# Antibody recognition of a RelE/ParE family toxin from Embleya

A phenylalanine one residue from the C-terminus was the most distinctive feature of the site studied on this Embleya protein, a RelE/ParE family toxin of a type II toxin-antitoxin system. Variants of an antibody Fv were ranked against the site, each in comparison with the current lead. All structures and binding outcomes were computed, and none was measured.

Target sequence: MARYRVQFTDSAENNIAKLPATRQRQIKSAADSALGSDPYGNGSSSVRGNRDRRDVTLANAILTYEVSPNVVVVTVVQVVAPFG

Starting Fv: VH: EVQLVESGGGLVQPGGSLRLSCAASGFTLSSSVMNWVRQAPGKGLEWVGEINNIEGVITTHYAESVKGRFTISRDDSKNSLYLQMNSLKTEDTAVYYCARRTYTVENGQFRGSTFDPWGQGTTVTVSS VL: DIVMTQTPLSLSVTPGQPASISCKSSQSYWSDIFERFINWVLQKPGQSPQRLIYELSKRASGVPDRFSGSGSGTDFTLKISRVEAEDVGVYYCMQTLIGTTFGQGTKLEIK

Predicted complex (target, then binder):
């Protein structure tokens, strides 16, 4: 129901910055749309049993993120594009 | 049966160039992540680079030791992968393997990746 | 770049005895994602490399159940419960998450 604000740490921004500009746009757009709408969905998995620490594959990249439901924010902490 | 066959190895002088080929059968190379891996005589495996196509964006990545000298390309009509090696050095002497990287997907999610299959290798010797 | 460090680099084993090879990564990751991208590769004498273990602990087709992979964080292990003569070769750990890097290899010989 509530739309989450999606933000990226400096580390995640550095991960993305190494990719072609088209890929950067694809990843950020997918994160905003999918995680903004449902940070617990999209086939994401909890990390080490913590519901609010998750990873998900979006736009052929693996995003690791934290959900802060009290302030309605998703913080992407790492982005890995194993294939570019 | 999925197979990779390398060719084009040989003897070349330092500073020279050589082009390796890798013919794929049993799968479509253009929809796969393809890699080159080399092994110097008596040494271990060293990743050289890879090529992928993600939604129309061709990406390549290279080991620092070959960046700027080696170029990976492919010809989809021939289902073949190539490694163009320029400015060759004696330390480039190795058996060169091509390998397909595949990944496990579960409900649209990447769960891991692996190299399978590997080719038989082709030998490059850089010597004066 | 992620460095994968194997120990030992050489191993001589009496047939029927267990063997264990350690592989340590230079970095850990925020999630458990890295572990799923750990592989083991075997290169038998005179042959090209072949897949042995993928996704940390899954055996490739045709690999006997005496081979097992495990680990977490930065520490990964390949175990052979009972070494046989056909197991001779060089074993490499590798990671495929950020680029691809191999350990130095562990040569297994029969004593």
């Amino acid at each position: 129901m509530a739309r989450y604000r999606v933000q990226f740490t400096d580390s995640a921004e550095n991960n993305i910055a190494k990719l072609p500009a088209t890929r950067q746009r694809q990843i950020k757009s997918a994160a905003d749309s999918a995680l903004g709408s449902d940070p617990y969905g999209n086939g994401s998995s909890s990390v080490r049993g913590n519901r609010d620490r998750r990873d998900v594959t979006l736009a052929n990249a693996i995003l690791t993120y934290e959900v802060s439901p009290n302030v309605v924010v998703v913080t992407v902490v790492q982005v890995v594009a194993p294939f570019g | 049966e999925v197979q990779l066959v390398e060719s084009g190895g040989g003897l070349v002088q330092p500073g020279g160039s050589l082009r390796l080929s890798c013919a794929a059968s049993g799968f479509t190379l253009s929809s796969s992540v393809m890699n080159w891996v080399r092994q110097a005589p008596g040494k271990g495996l060293e990743w050289v680079g890879e090529i992928n196509n993600i939604e129309g964006v061709i990406t390549t990545h290279y080991a620092e030791s070959v960046k700027g000298r080696f170029t990976i390309s492919r010809d989809d009509s021939k289902n073949s992968l190539y490694l163009q090696m320029n400015s060759l050095k004696t330390e480039d002497t190795a058996v060169y393997y091509c390998a397909r990287r595949t990944y496990t997907v579960e409900n649209g999610q990447f769960r891991g990746s692996t190299f399978d299959p590997w080719g038989q290798g082709t030998t490059v010797t850089v010597s004066s | 770049d992620i460095v994968m460090t194997q120990t030992p680099l050489s191993l001589s084993v009496t047939p029927g005895q267990p063997a264990s090879i350690s592989c340590k990564s230079s970095q850990s990751y925020w999630s458990d994602i890295f572990e799923r991208f750990i592989n083991w590769v075997l290169q038998k004498p005179g042959q090209s490399p072949q897949r042995l273990i993928y996704e940390l602990s899954k055996r490739a087709s045709g690999v006997p159940d005496r081979f097992s992979g495990s680990g977490s964080g930065t520490d990964f292990t390949l175990k052979i419960s009972r070494v046989e003569a056909e197991d001779v070769g060089v074993y490499y750990c590798m990671q495929t998450l950020i680029g691809t890097t191999f350990g130095q290899g562990t040569k297994l010989e029969i004593k």

The prefixes H: and L: mark the antibody's heavy and light chains, and residues without a prefix belong to the target. Numbering is sequential along each chain rather than by an antibody scheme.

## 1. H:glutamine 109 to leucine

Applied to the starting Fv, H:glutamine 109 to leucine strongly disfavored predicted binding. This CDR-H3 glutamine had hydrogen-bonded to the backbone of Asn42 and Thr57 while resting against Gly43. Leucine cannot make those bonds, a plausible cause of the loss, although the candidate could not be placed reliably on the target.

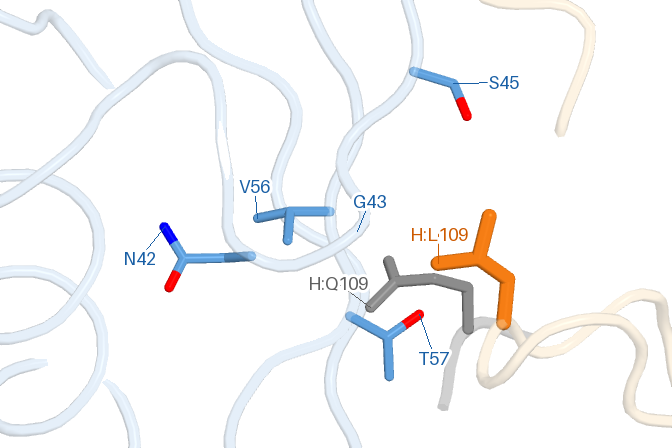
H:glutamine 109 to leucine, with the old side chain gray, the new one orange, and target residues including Asn42, Gly43 and Thr57 blue. Throughout, dashed lines are the polar contacts of just the one model drawn; the text goes by what most predictions agree on, which may be fewer bonds.

## 2. L:tryptophan 30 to aspartate and L:aspartate 32 to asparagine

With L:tryptophan 30 changed to aspartate and L:aspartate 32 to asparagine, binding was expected to be poorer. In CDR-L1, L:Asp30 formed a salt bridge with Arg53 but gave up tryptophan's packing against Arg53, Thr64 and Val77 and its backbone hydrogen bond to Arg48. L:Asn32 removed a like charge near Asp55 and made no lasting contact. The better charge pairing apparently did not repay the losses.

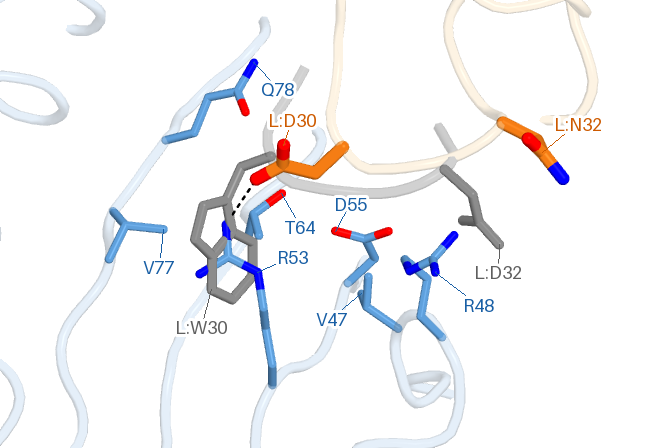
L:tryptophan 30 to aspartate and L:aspartate 32 to asparagine, with Arg48, Arg53, Asp55 and Thr64.

## 3. L:tryptophan 30 to glutamate and L:isoleucine 98 to glutamine

In a word, the prediction for L:tryptophan 30 to glutamate with L:isoleucine 98 to glutamine was better. L:Glu30 formed a salt bridge with Arg53, made backbone hydrogen bonds to Arg53 and Gln78, and still lay against Thr64 and Val77. One methylene longer than aspartate, it may have combined charge pairing with packing more easily. In CDR-L3, L:Gln98 only grazed Val80, where isoleucine had packed. Neither substitution was tested alone, and both entered the current lead.

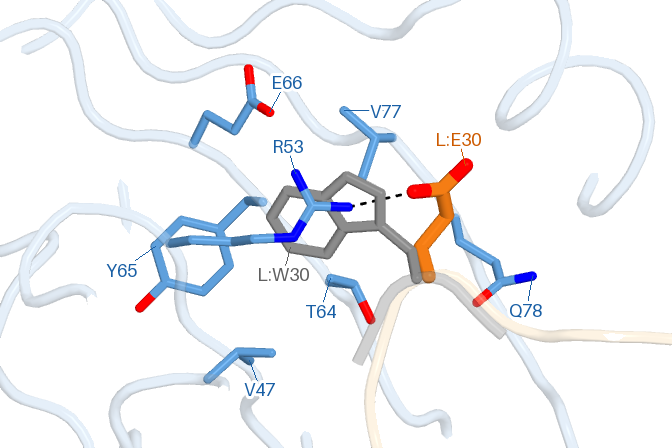
L:tryptophan 30 to glutamate, with Arg53, Thr64, Val77 and Gln78.

## 4. H:glutamine 109 to leucine and L:glutamate 35 to tyrosine

H:glutamine 109 to leucine with L:glutamate 35 to tyrosine: modelled binding deteriorated sharply. Leucine lay along Asp55, Val56 and Thr57 without glutamine's hydrogen bonds, while L:Tyr35 lost a faint contact with Arg48. Taken with candidate 1, this suggested that nonpolar contact could not replace the amide's bonds to the target backbone.

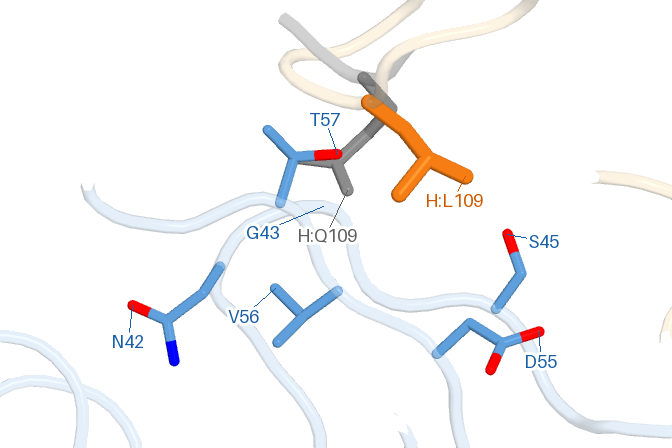
H:glutamine 109 to leucine, with Asn42, Asp55, Val56 and Thr57.

## 5. L:serine 28 to glutamine and L:serine 31 to histidine

Applied together, L:serine 28 to glutamine and L:serine 31 to histidine strongly disfavored computed binding. L:Ser31 had hydrogen-bonded to Asp55 and touched Thr64; the bulkier histidine instead met Val47 and Arg53, perhaps for lack of room. L:Gln28 lost a marginal contact with Gln78, and L:Glu30 left Val77. New heavy-chain contacts did not compensate.

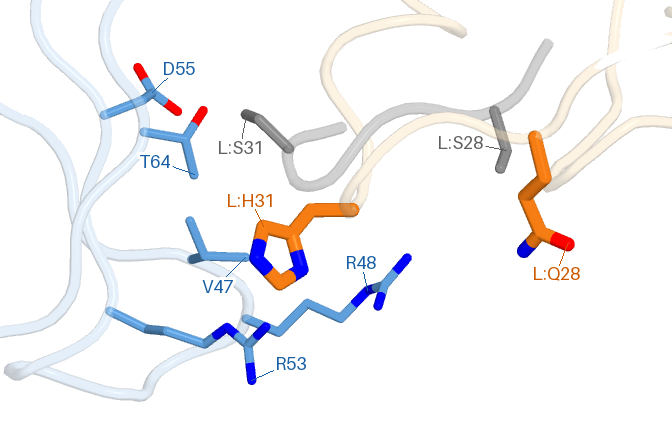
L:serine 31 to histidine and L:serine 28 to glutamine, with Val47, Arg53 and Asp55.

## 6. H:phenylalanine 110 to tyrosine

With H:phenylalanine 110 changed to tyrosine, binding was expected to be comparable. This CDR-H3 residue kept its backbone hydrogen bond to Thr57 and its seat among Thr57, Asn60, Ile62, Pro82 and Phe83. An added hydrogen bond to Asn60 may only have repaid the cost of stripping water from the hydroxyl. Phenylalanine stayed.

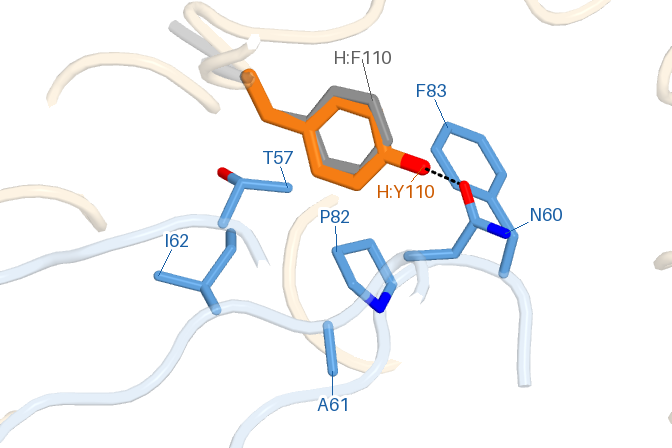
H:phenylalanine 110 to tyrosine, with Asn60, Ile62, Pro82 and Phe83.

## 7. H:glutamine 109 to tryptophan and L:tyrosine 29 to leucine

In brief, the prediction for H:glutamine 109 to tryptophan with L:tyrosine 29 to leucine was far worse. The pair removed both the amide that bonded to Asn42 and Thr57 and a ring that lay against Gln78 and Val80. No dependable binding geometry emerged, and the loss could not be apportioned.

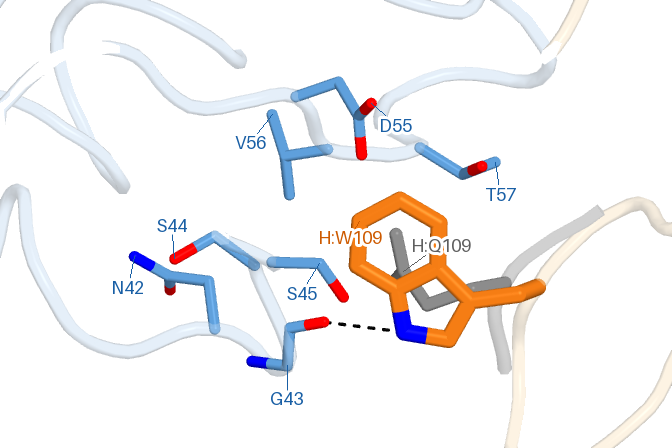
H:glutamine 109 to tryptophan, with Asn42, Gly43 and Thr57.

## 8. H:isoleucine 54 to threonine and H:glutamate 106 to isoleucine

H:isoleucine 54 to threonine with H:glutamate 106 to isoleucine: modelled binding improved. In CDR-H2, the smaller threonine merely brushed Phe83, where isoleucine had packed, and neither residue at H:106 held a target contact. Elsewhere, L:Phe34 gained Gln78 while L:Glu30 left Thr64 and Val77. These contacts did not explain the gain. Both substitutions were carried forward.

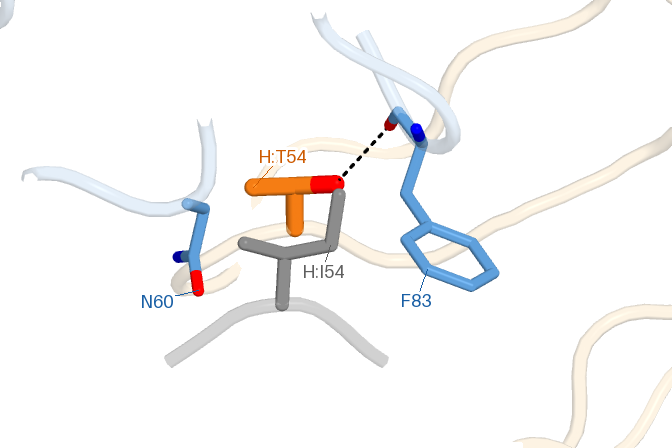
H:isoleucine 54 to threonine, with Asn60 and Phe83.

## 9. H:tyrosine 103 to proline

Applied to the current lead, H:tyrosine 103 to proline favored predicted binding. Proline rested on Phe83 as tyrosine had, and H:Thr54 gained contacts with Arg23, Asn60 and Gly84. H:Gln109 lost its Val56 contact and a hydrogen bond to Thr57 but kept its bonds to the target backbone. Because proline restricts backbone motion, it may have set CDR-H3 in a shape that let CDR-H2 approach. It joined the current lead.

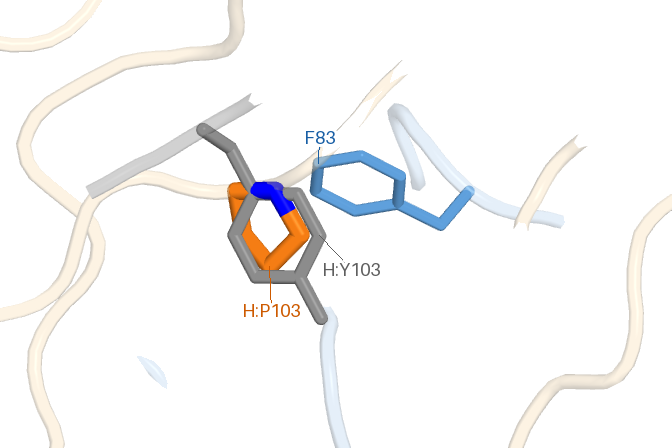
H:tyrosine 103 to proline, with Phe83.

## 10. L:serine 31 to leucine

With L:serine 31 changed to leucine, binding was expected to be poorer. Leucine exchanged serine's Asp55 hydrogen bond and Val47 contact for packing against Thr64 and Gln78. Nearby, L:Ile33 lost Asp55, and L:Phe34 lost Ile62 and Gln78, suggesting that added bulk displaced the loop.

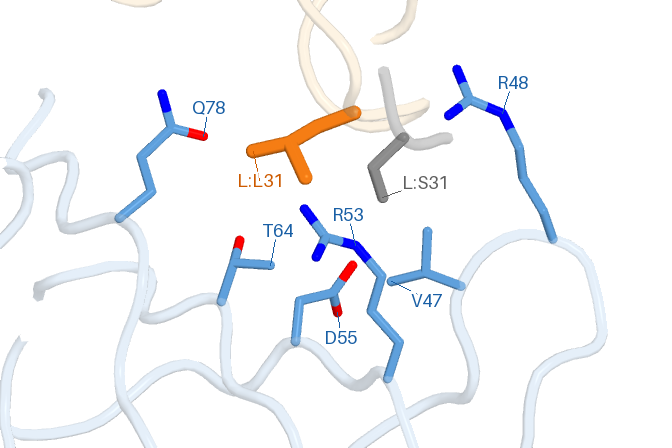
L:serine 31 to leucine, with Val47, Asp55, Thr64 and Gln78.

## 11. L:tyrosine 29 to valine and L:phenylalanine 37 to leucine

Summed up, L:tyrosine 29 to valine with L:phenylalanine 37 to leucine was predicted to be much worse. L:Val29 lost the backbone hydrogen bond to Arg48, and L:Leu37 no longer reached Ile62 and Pro82. CDR-H2 also lost contacts with Pro20, Asn60 and Gly84, so one or both rings may have helped orient the whole Fv.

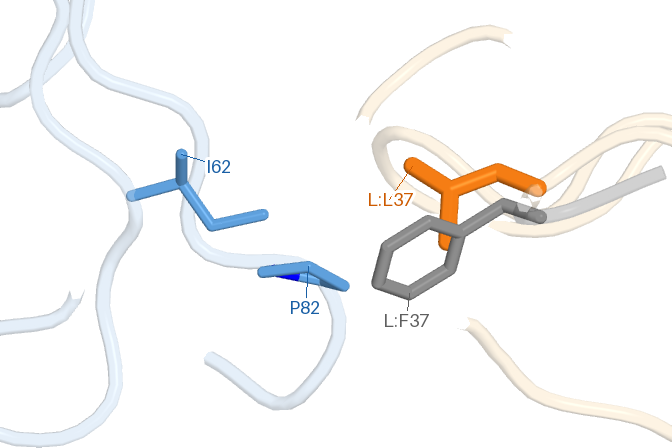
L:phenylalanine 37 to leucine, with Ile62 and Pro82.

## 12. H:glycine 112 to leucine

H:glycine 112 to leucine: computed binding deteriorated greatly. Glycine had only skimmed Phe83, and leucine found no stable partner, yet H:Gln109 lost its bonds to the Asn42 and Thr57 backbone and its contact with Gly43. Glycine probably permitted a CDR-H3 conformation that held the glutamine in place.

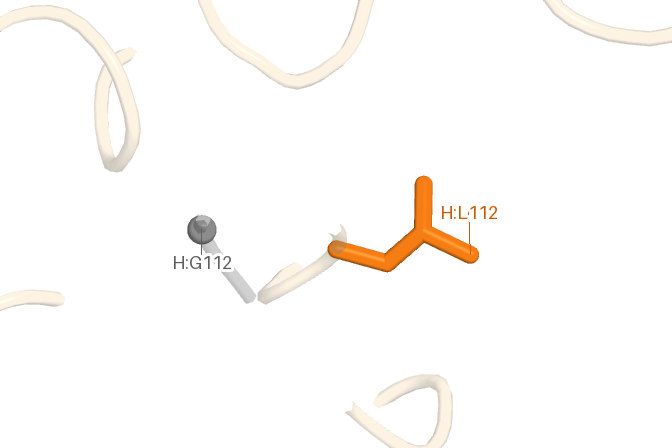
H:glycine 112 to leucine, with no target residue near enough to be drawn.

## 13. L:phenylalanine 34 to glycine

In the current lead, L:phenylalanine 34 to glycine disfavored predicted binding. The ring had covered Ile62, Gln78 and Val80 on the target's strands, and glycine held none of them. A new contact between L:Glu30 and Gln78 apparently could not replace that largely hydrophobic packing.

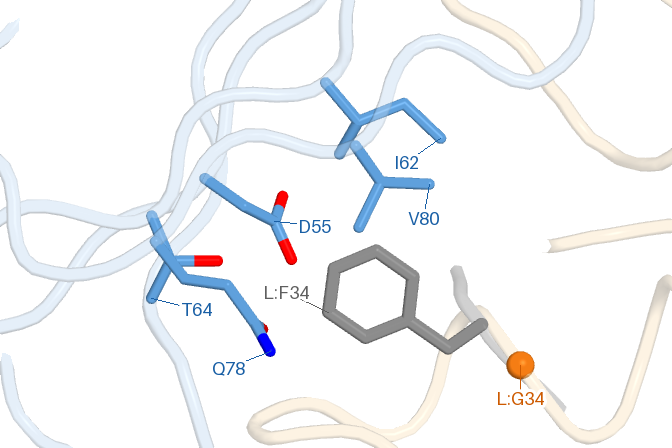
L:phenylalanine 34 to glycine, with Ile62, Gln78 and Val80.

## 14. H:glycine 108 to arginine and L:serine 31 to aspartate

With H:glycine 108 changed to arginine and L:serine 31 to aspartate, binding was expected to be similar. H:Arg108, like glycine, scarcely met Thr57. L:Asp31 kept the Val47 contact but replaced the hydrogen bond to Asp55 with a nearby like charge. Unless the substitutions offset each other, compactness at L:31 seemed to matter more than that bond. Neither was retained.

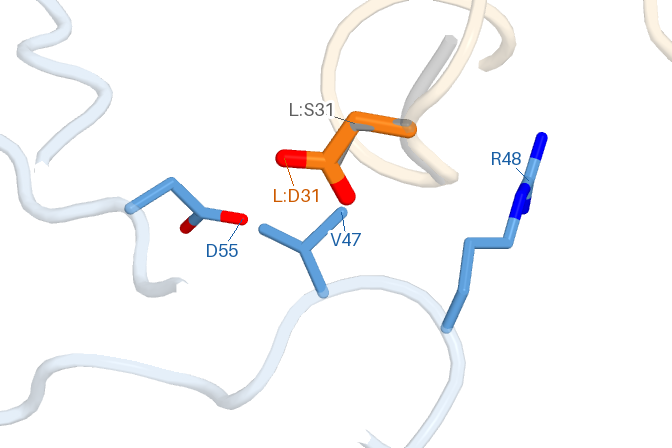
L:serine 31 to aspartate, with Val47, Arg48 and Asp55.

## 15. L:tyrosine 29 to phenylalanine and L:glutamate 30 to methionine

In a word, the predicted effect of L:tyrosine 29 to phenylalanine with L:glutamate 30 to methionine was neutral. The backbone hydrogen bond from L:29 to Arg48 faded to a glancing contact. L:Glu30 by then only brushed Val47 and Arg48, as did methionine, so its charge appeared dispensable in this setting. The current lead was unchanged.

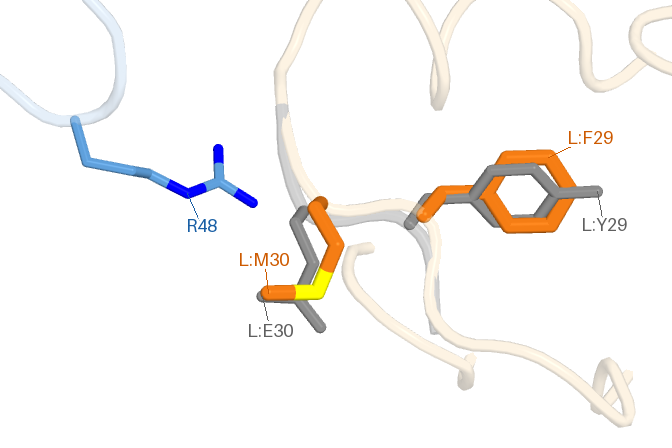
L:glutamate 30 to methionine and L:tyrosine 29 to phenylalanine, with Arg48.

## 16. H:threonine 59 to isoleucine and H:glycine 108 to serine

H:threonine 59 to isoleucine with H:glycine 108 to serine: modelled binding held steady. In CDR-H2, isoleucine kept the Pro20 contact and added Gly84, while H:Glu55 lost its hydrogen bond to Asn60, possibly an even trade. H:Ser108 remained at the fringe of Thr57. The pair was not kept.

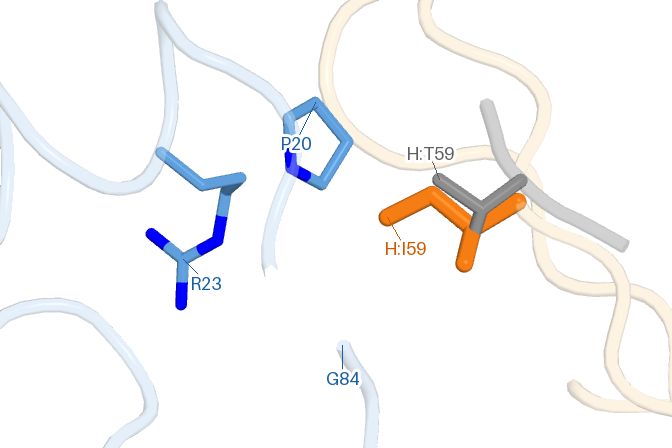
H:threonine 59 to isoleucine, with Pro20, Arg23 and Gly84.

## 17. H:glutamate 55 to leucine

Applied to the current lead, H:glutamate 55 to leucine was predicted to be binding-neutral. The backbone hydrogen bond to Gln26 and the contact with Asn60 survived. Added packing against Gln26 and Ala59 may have balanced the lost hydrogen bond to Asn60. Glutamate stayed.

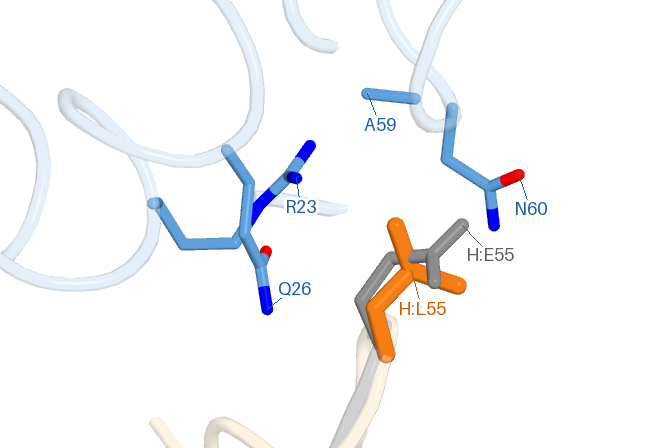
H:glutamate 55 to leucine, with Gln26, Ala59 and Asn60.

## What the predictions favored

Candidate 9 was the best overall, with a confidently modelled interface and far better predicted binding than the start. It carried L:Glu30, L:Gln98, H:Thr54, H:Ile106 and H:Pro103.

Final Fv: VH: EVQLVESGGGLVQPGGSLRLSCAASGFTLSSSVMNWVRQAPGKGLEWVGEINNTEGVITTHYAESVKGRFTISRDDSKNSLYLQMNSLKTEDTAVYYCARRTPTVINGQFRGSTFDPWGQGTTVTVSS VL: DIVMTQTPLSLSVTPGQPASISCKSSQSYESDIFERFINWVLQKPGQSPQRLIYELSKRASGVPDRFSGSGSGTDFTLKISRVEAEDVGVYYCMQTLQGTTFGQGTKLEIK

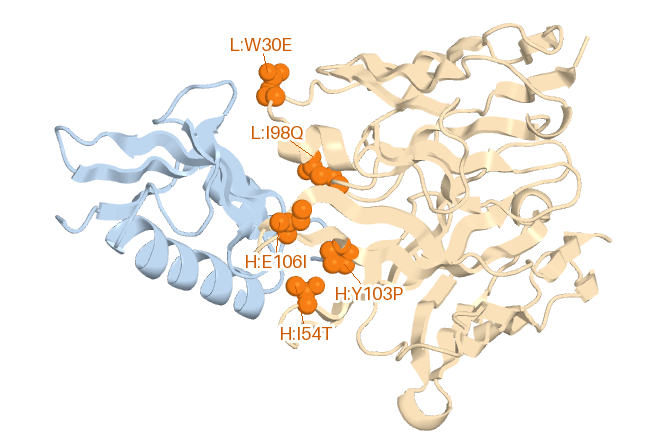
The final complex, with the target pale blue, the binder pale orange, and side chains that differ from the start as orange spheres.

The predictions favored a binder that surrounded Phe83 and hydrogen-bonded to the target's exposed backbone. H:Arg101, H:Pro103, H:Phe110 and H:Ser113 gathered around that residue, while H:Asn52, H:Thr54 and H:Arg101 bonded to the backbone of Phe83 or Pro82. Proline was preferred to tyrosine at H:103, and either phenylalanine or tyrosine served at H:110. The backbone of Asn42 and Thr57 was best met by glutamine at H:109, apparently supported by glycine at H:112.

On the light chain, the favored arrangement placed aromatic rings at L:34 and L:37 over Ile62 and its neighbors, a ring at L:29, and a compact residue at L:31, although L:29 and L:37 were varied only in pairs. Acidic L:Asp32 and L:Glu35 formed salt bridges with Arg48. Positions H:55, H:59, H:108 and L:30 tolerated some variation. The changes to avoid were a hydrophobic replacement at H:109, bulk at H:112 or L:31, and removal of the rings covering the target's hydrophobic strand surface.